# Nanobody mutations against a phasin domain-containing protein

The target is a phasin domain-containing protein from Alphaproteobacteria.

Target sequence: MQNEILENLTKFSQQTLESWKKLGEANLKLSEKLMKEQVELTTALVESATATAEELAQTKDVKAFTALQAEWAQEVSKKLTDSSRSYADILADAGKTYNQLFETALKTAGNDMAKKADKKAAA

Starting nanobody, numbered sequentially: QVQLQESGGGLVQSGGSLRLSCAASRNISDFERMGWYRQAPGNQRELVASIFKDGLRTYVDSVKGRFTISRDIAENTVYLQMNSLNPEDTAVYYCKGKSLESRRTYYYWGKGTQVTVSS

Predicted complex (target, then binder):
Amino acid sequence: MQNEILENLTKFSQQTLESWKKLGEANLKLSEKLMKEQVELTTALVESATATAEELAQTKDVKAFTALQAEWAQEVSKKLTDSSRSYADILADAGKTYNQLFETALKTAGNDMAKKADKKAAA
Amino acid sequence: QVQLQESGGGLVQSGGSLRLSCAASRNISDFERMGWYRQAPGNQRELVASIFKDGLRTYVDSVKGRFTISRDIAENTVYLQMNSLNPEDTAVYYCKGKSLESRRTYYYWGKGTQVTVSS
Repeated sequence: MQNEILENLTKFSQQTLESWKKLGEANLKLSEKLMKEQVELTTALVESATATAEELAQTKDVKAFTALQAEWAQEVSKKLTDSSRSYADILADAGKTYNQLFETALKTAGNDMAKKADKKAAA
Repeated sequence: QVQLQESGGGLVQSGGSLRLSCAASRNISDFERMGWYRQAPGNQRELVASIFKDGLRTYVDSVKGRFTISRDIAENTVYLQMNSLNPEDTAVYYCKGKSLESRRTYYYWGKGTQVTVSS
């Protein structure tokens, strides 16, 4: 009886620590992906703005000036749209990971409850 | 993986004409803008002419009325017709393509073709 209690506490502690470890790993991976995406978007926008500003500074023709601005606006819009899709994909993948972790935790808790019920019935 | 290849350069007398060609390895209708640049020895590379996706053409003041940029989408080629050439037009001429793909802007440069205008 005391050995069974100690073994059960040890298993519960190990399962709890493993679950927290997996959650922490998922959070770090999500944070890394979000940070990488933010850096990539910021870098792309700064590069695009810098290149466009240099071209605008060299342009005297009003039609050319307007065309460069319109081209840049389309460029920014596409970059923001594509980045928004990437963020959505990152969050969806993270959601799958968290759902899997939750389902695993429910299975583990359910198995532990069944084992306790079986021991009580046998006793 | 996109390649731009210039041709049509050479030696010409002052007052003469040349037509430069820039062949692309992919459909040029996908470019937001294509253009010609030139670089004389000791100088920075400078814009000569551009053609936008909608067909708008722009030129630096020093070549207006003498140079004409055009494109043939079926041949995937951009042209620069250079008329009334003078020795100041002597330079290496480069083709440039600007493409917007996904979240990235790509610039493609040709290797250049020498244009030399003699007095």

Nothing here is measured in a lab: the structures and the effects of mutations all come from computational prediction.

## Trial 1: Ser102 to Leu, Arg103 to Asp

Introduced into the binder, Ser102 to Leu and Arg103 to Asp severely compromise predicted affinity. In CDR3, Ser102 grazes target Lys78 and Asp82, while Arg103 forms salt bridges with target Glu37 and Glu40. The mutant has no reliable modelled placement. Those glutamates may repel Asp103, though neither mutation is tested alone.

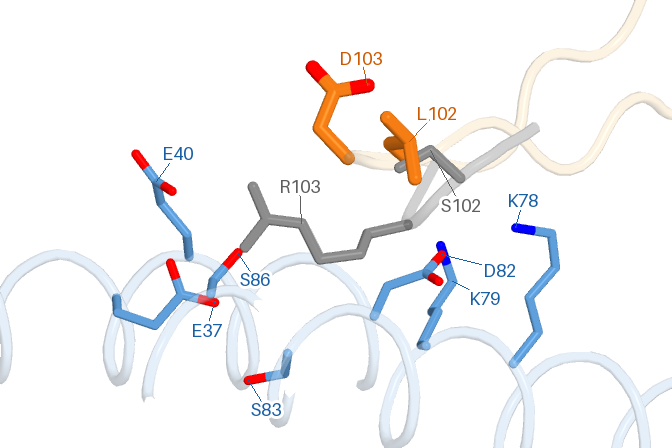
Arg103 to Asp and Ser102 to Leu (old side chains gray, new orange) near target Glu37, Glu40 and Asp82 (blue). Throughout, dashed lines are the polar contacts of just the one model drawn; only those that persist from model to model count as bonds in the text.

## Trial 2: Glu32 to Gln, Thr58 to Val

With Glu32 to Gln and Thr58 to Val, predicted binding is preserved. In CDR1, Gln32 rests against target Glu71, which Glu32 only brushes. In CDR2, Val58 meets target Ala64 as threonine does, suggesting that the hydroxyl is dispensable. Neither mutation is kept.

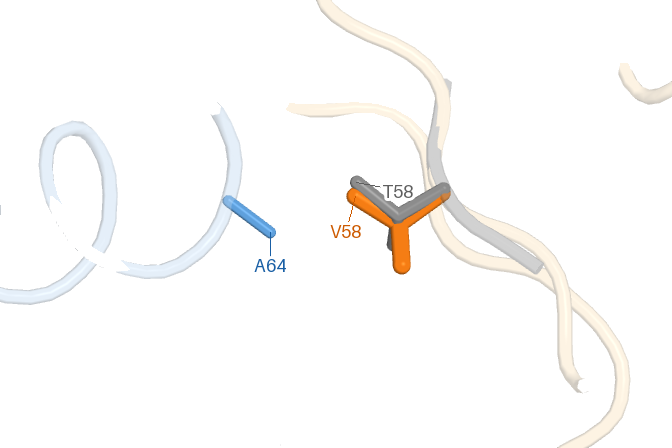
Thr58 to Val beside target Ala64.

## Trial 3: Arg103 to Leu

The Arg103 to Leu variant is predicted to be an improved binder and becomes the best design so far. Leucine gives up the salt bridges to target Glu37 and Glu40 but keeps a backbone hydrogen bond to target Lys79, and lies against target Glu40, Leu41 and Lys79. Nonpolar contact with Leu41 and the carbon stems of its charged neighbours may be worth more than exposed ion pairs.

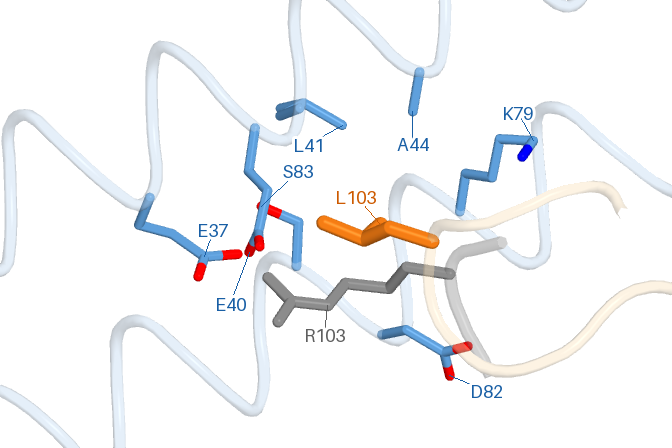
Arg103 to Leu among target Glu37, Glu40, Leu41 and Lys79.

## Trial 4: Arg33 to Lys, Arg104 to Gln

With Arg33 to Lys and Arg104 to Gln, the binder is expected to grip the target far worse. Arg33 in CDR1 forms salt bridges with target Glu55 and Glu71, whereas Arg104 in CDR3 just skims target Glu47 and Lys79. No dependable complex emerges. Lysine may replace arginine's broad charged group imperfectly, but the charge lost at 104 could also matter.

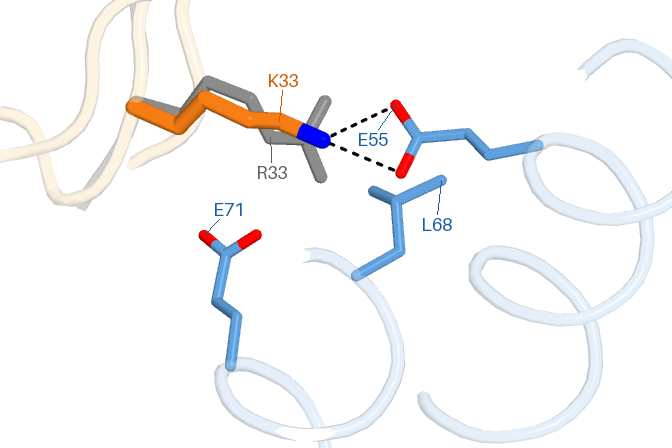
Arg33 to Lys with target Glu55, Leu68 and Glu71.

## Trial 5: Arg104 to Lys, Tyr107 to Phe

Arg104 to Lys and Tyr107 to Phe conserve predicted affinity and are not carried forward. Lys104 stays peripheral, near target Lys79. Phe107 in CDR3 sits more closely against target Ala51 than tyrosine does, while binder Leu100 loses contact with target Lys78. These small shifts may offset each other.

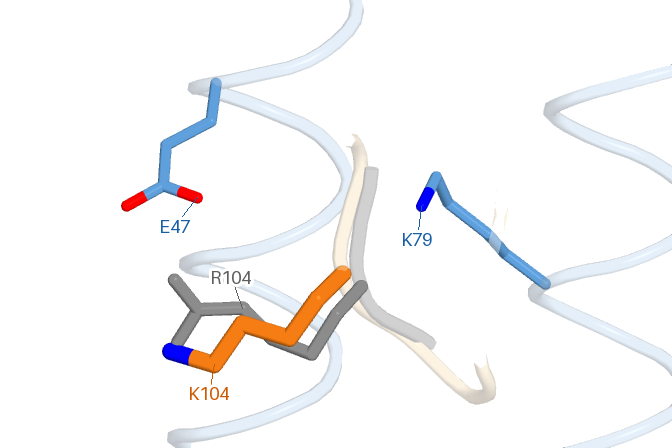
Arg104 to Lys near target Glu47 and Lys79.

## Trial 6: Leu56 to Phe

In the Leu56 to Phe mutant, modelled binding is preserved. Both side chains lie against target Lys63 and Ala67, so this CDR2 site seems to accept a larger hydrophobic group without rewarding it. Leu56 stays.

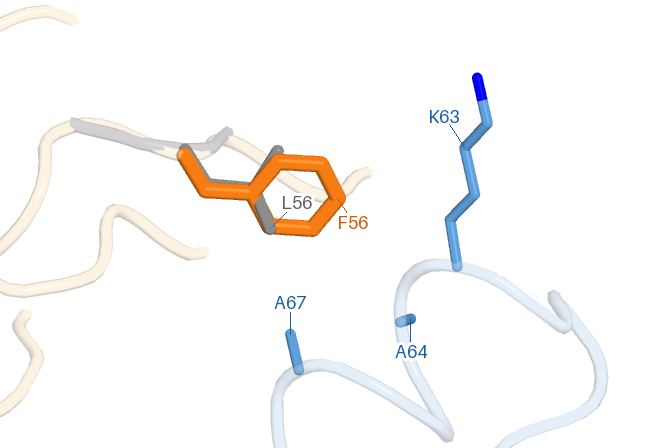
Leu56 to Phe beside target Lys63, Ala64 and Ala67.

## Trial 7: Phe52 to Ile

For Phe52 to Ile, the predicted verdict is an impaired binder. The CDR2 ring covers target Ala67, Leu68 and Glu71. Isoleucine makes no lasting contact, and binder Leu56 also loses target Lys63. A smaller, branched side chain probably cannot span this largely nonpolar patch.

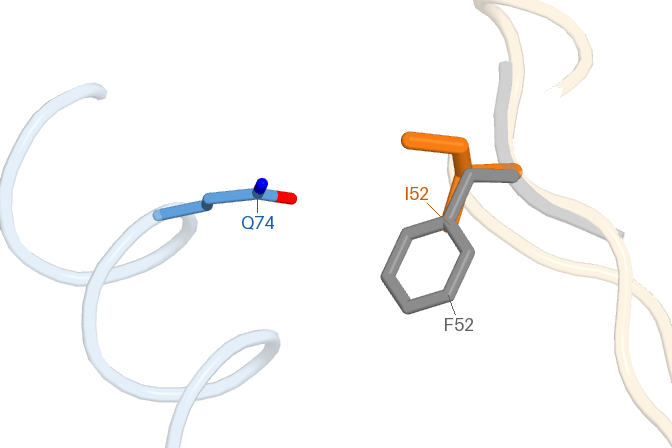
Phe52 to Ile, with the old binder laid onto the new pose and target Gln74 drawn.

## Trial 8: Leu56 to Ile, Thr105 to Ser

With Leu56 to Ile and Thr105 to Ser, the predicted grip is much weaker. Leu56 touches target Lys63 and Ala67, and Thr105 in CDR3 hydrogen-bonds to target Glu75 and Lys79. The mutant's position is too uncertain to read contacts from. Altered branching at 56 or a more mobile hydroxyl at 105 could be responsible.

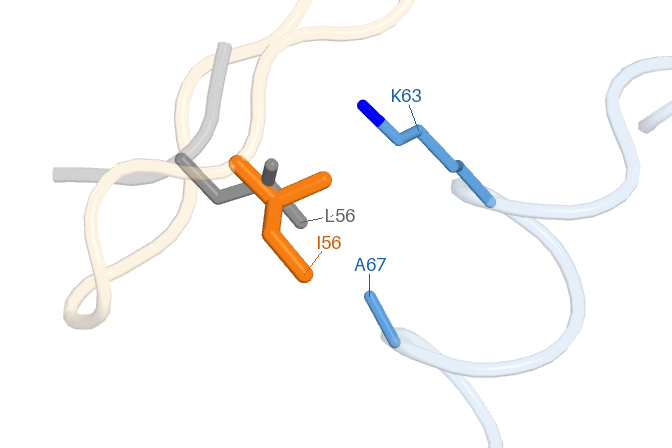
Leu56 to Ile near target Lys63 and Ala67.

## Trial 9: Arg33 to Gln, Leu103 to Arg

Together, Arg33 to Gln and Leu103 to Arg sharply reduce computed affinity, leaving no trustworthy binding arrangement. Neutral glutamine cannot form salt bridges with target Glu55 and Glu71, and Arg103 undoes the gain of trial 3. Since the starting design docks with Arg103, Gln33 probably contributes to the loss.

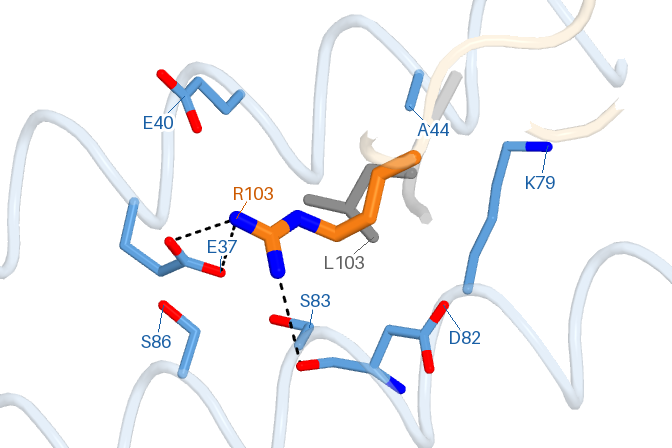
Leu103 to Arg near target Glu37, Glu40, Lys79 and Asp82.

## Trial 10: Ser102 to Gly, Tyr106 to Leu

With Ser102 to Gly and Tyr106 to Leu, predicted binding is enhanced, and both enter the best design so far. Position 102 still only grazes target Lys78 and Asp82, and neither residue at 106 engages the target consistently. The contacts do not explain the gain, though a change in CDR3 shape might.

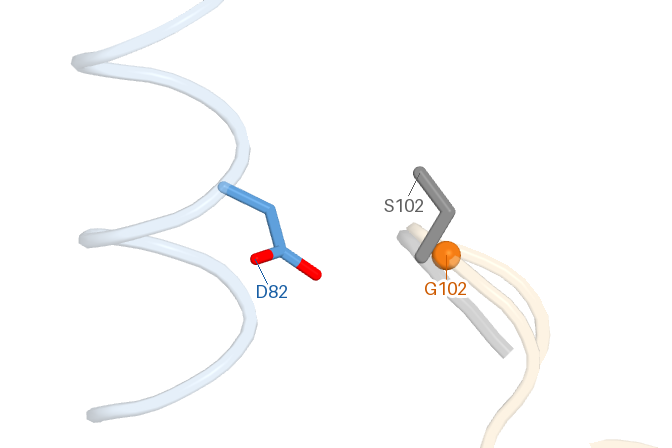
Ser102 to Gly near target Asp82.

## Trial 11: Leu56 to Asp

The Leu56 to Asp variant is predicted to be a poorer binder. Aspartate leaves target Lys63 and Ala67, despite the lysine's opposite charge. Binder Lys96 gains a salt bridge to target Glu55 and binder Tyr107 reaches target Ala51, but these do not compensate. As phenylalanine is tolerated, position 56 appears to need nonpolar bulk.

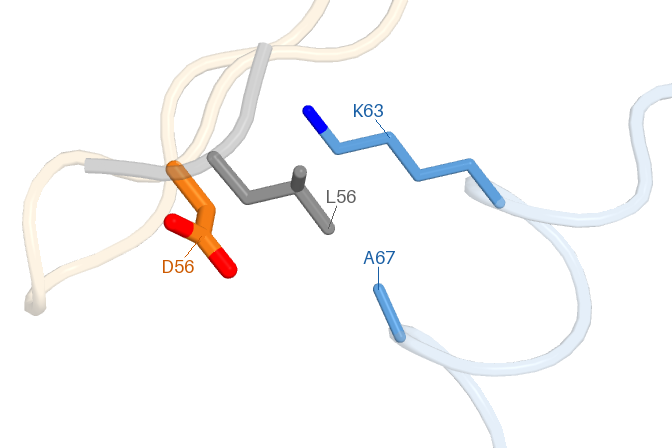
Leu56 to Asp near target Lys63 and Ala67.

## Trial 12: Glu32 to Met, Leu100 to Val

With Glu32 to Met and Leu100 to Val, the binder is expected to grip better, making this the best design so far. Met32 extends along target Glu71, Gln74 and Glu75, replacing an acid that hardly meets this acidic surface. Val100 in CDR3 keeps target Glu75 and Lys78 and adds Lys79.

The broader contact plausibly outweighs binder Leu103 losing its backbone hydrogen bond and binder Lys53 approaching the like-charged target Lys78. Neither mutation can be credited alone.

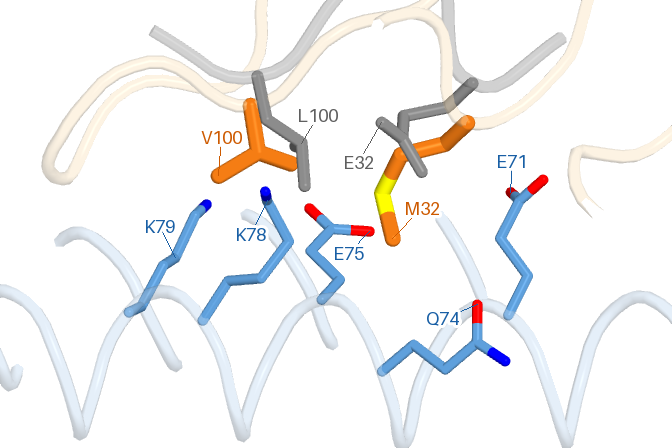
Leu100 to Val and Glu32 to Met along target Glu71, Gln74, Glu75, Lys78 and Lys79.

## Trial 13: Arg33 to Lys, Gly102 to His

Introducing Arg33 to Lys and Gly102 to His compromises predicted affinity. Lys33 retains the salt bridges to target Glu55 and Glu71. His102 skims target Asp82 and Ser86, where glycine skims Lys79 and Asp82, and binder Lys53 is no longer near target Lys78. Nothing in these contacts clearly accounts for the decline.

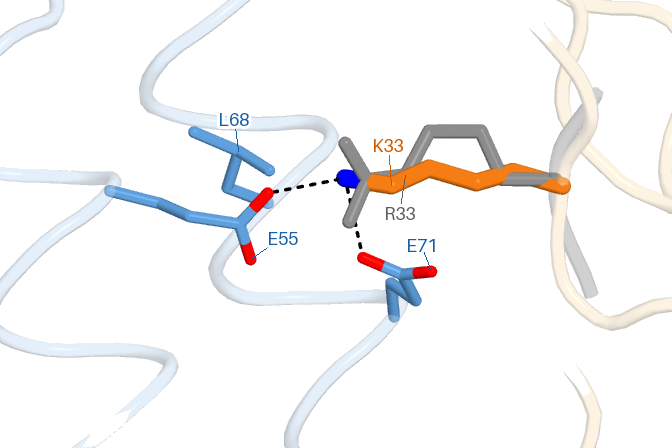
Arg33 to Lys beside target Glu55, Leu68 and Glu71.

## Trial 14: Thr58 to Pro, Leu103 to Asp

In the mutant carrying Thr58 to Pro and Leu103 to Asp, modelled binding is greatly diminished. Asp103 regains the backbone hydrogen bond to target Lys79 but trades leucine's nonpolar contacts for likely repulsion from target Glu40 and Asp82. Pro58 keeps target Ala64 but loses Lys63. Binder Arg57 also loses its backbone hydrogen bond to target Lys63, and framework Lys64 its salt bridge to target Asp61. Both mutations may contribute.

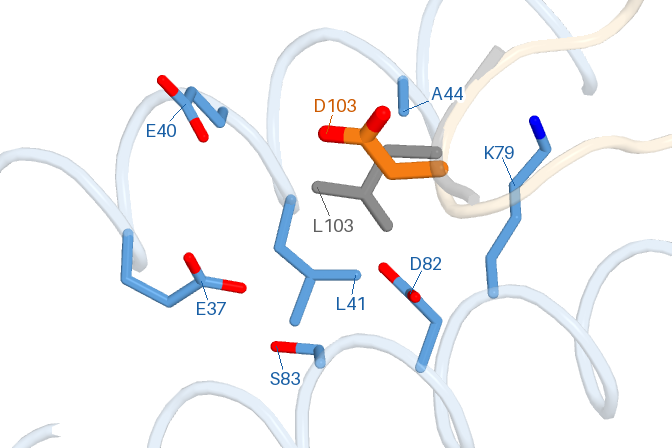
Leu103 to Asp among target Glu40, Leu41, Lys79 and Asp82.

## Trial 15: Arg33 to Trp, Leu103 to Phe

The variant with Arg33 to Trp and Leu103 to Phe is predicted to be a severely impaired binder. Trp33 covers target Glu55, Leu68 and Glu71 without salt bridges. Phe103 spreads from target Glu37 to Ser83 but misses Leu41. Binder Tyr37 and Lys96 pick up target Glu55, while binder Met32 loses target Gln74 and Glu75, and the two chains' Asp61 residues draw close. Added bulk apparently cannot replace well-placed charge.

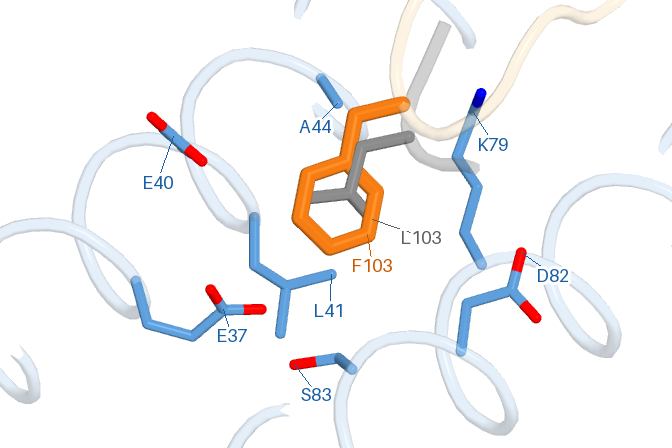
Leu103 to Phe near target Glu37, Glu40, Ala44, Lys79 and Ser83.

## Trial 16: Arg33 to Glu, Arg104 to Tyr

With Arg33 to Glu and Arg104 to Tyr, the computed grip is far worse. Glu33 loses the salt bridges and puts negative charge beside target Glu71, and binder Leu56 and Arg57 release target Lys63. Tyr104, like arginine, only brushes target Lys79, so charge reversal at 33 is the likelier cause.

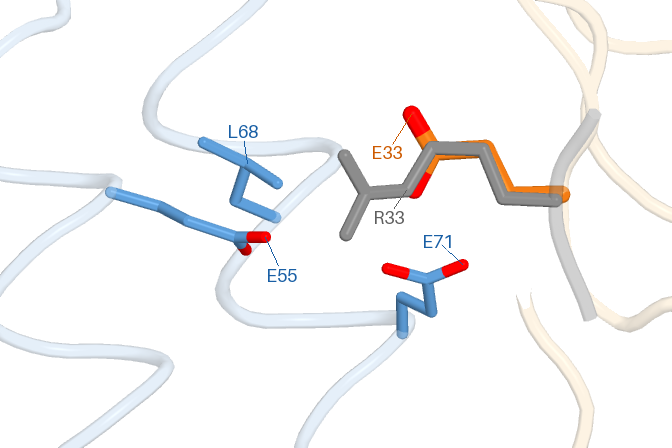
Arg33 to Glu with target Glu55, Leu68 and Glu71.

## Trial 17: Phe52 to Leu, Leu56 to Ile

Introduced together, Phe52 to Leu and Leu56 to Ile lower predicted affinity. Leu52 keeps target Ala67 and Glu71 but misses Leu68. Ile56 keeps only target Ala67, and binder Arg57 loses its backbone hydrogen bond to target Lys63. Both replacements stay hydrophobic, suggesting that shape also matters in CDR2.

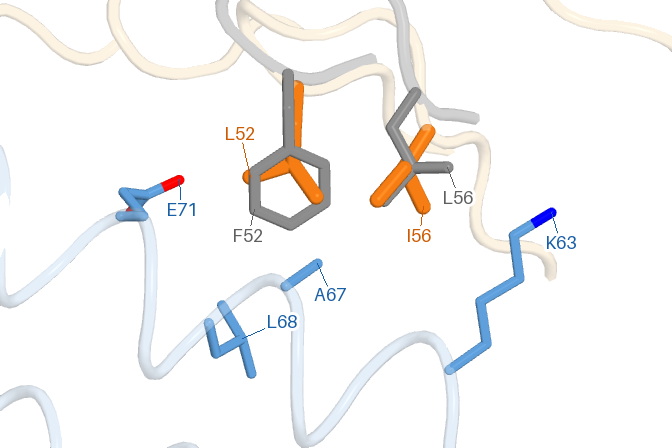
Phe52 to Leu and Leu56 to Ile against target Lys63, Ala67, Leu68 and Glu71.

## The final design

The best design overall comes from trial 12 and carries Glu32 to Met, Leu100 to Val, Ser102 to Gly, Arg103 to Leu and Tyr106 to Leu. It is predicted to bind far better than the start, with moderate confidence in the interface.

Final sequence: QVQLQESGGGLVQSGGSLRLSCAASRNISDFMRMGWYRQAPGNQRELVASIFKDGLRTYVDSVKGRFTISRDIAENTVYLQMNSLNPEDTAVYYCKGKSVEGLRTLYYWGKGTQVTVSS

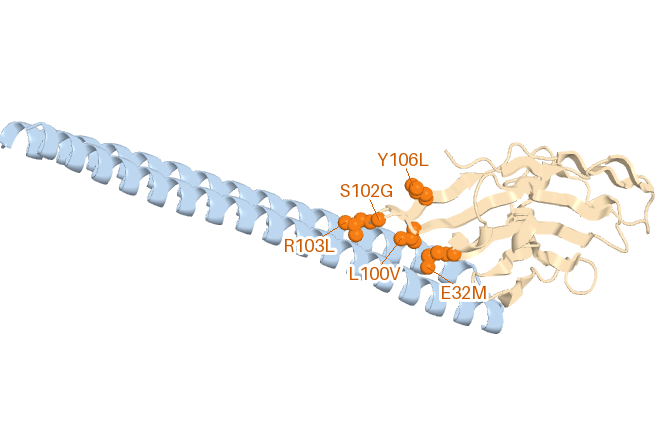
The final complex, with the target pale blue, the binder pale orange and side chains that differ from the start as orange spheres.

## What this target wants from a binder

The predictions favor positive charge facing the target's central glutamates. Binder Arg33 pairs with target Glu55 and Glu71, and every variant replacing it fares worse, though always alongside another mutation. Binder Lys98, never varied, pairs with target Glu71 and Glu75, and binder Thr105 supplies hydrogen bonds to target Glu75 and Lys79.

Around this core, they favor well-fitted nonpolar side chains: the Phe52 ring over target Ala67 and Leu68, Leu or Phe at 56 by target Lys63, Thr or Val at 58 by target Ala64, and Leu103 against target Leu41. Met32 with Val100, and Gly102 with Leu106, are supported only as pairs.

The predictions argue against acids at binder positions 33, 56 and 103, and against smaller aliphatic residues at 52. Ile56 and Pro58 appear only in weaker double mutants and warrant caution.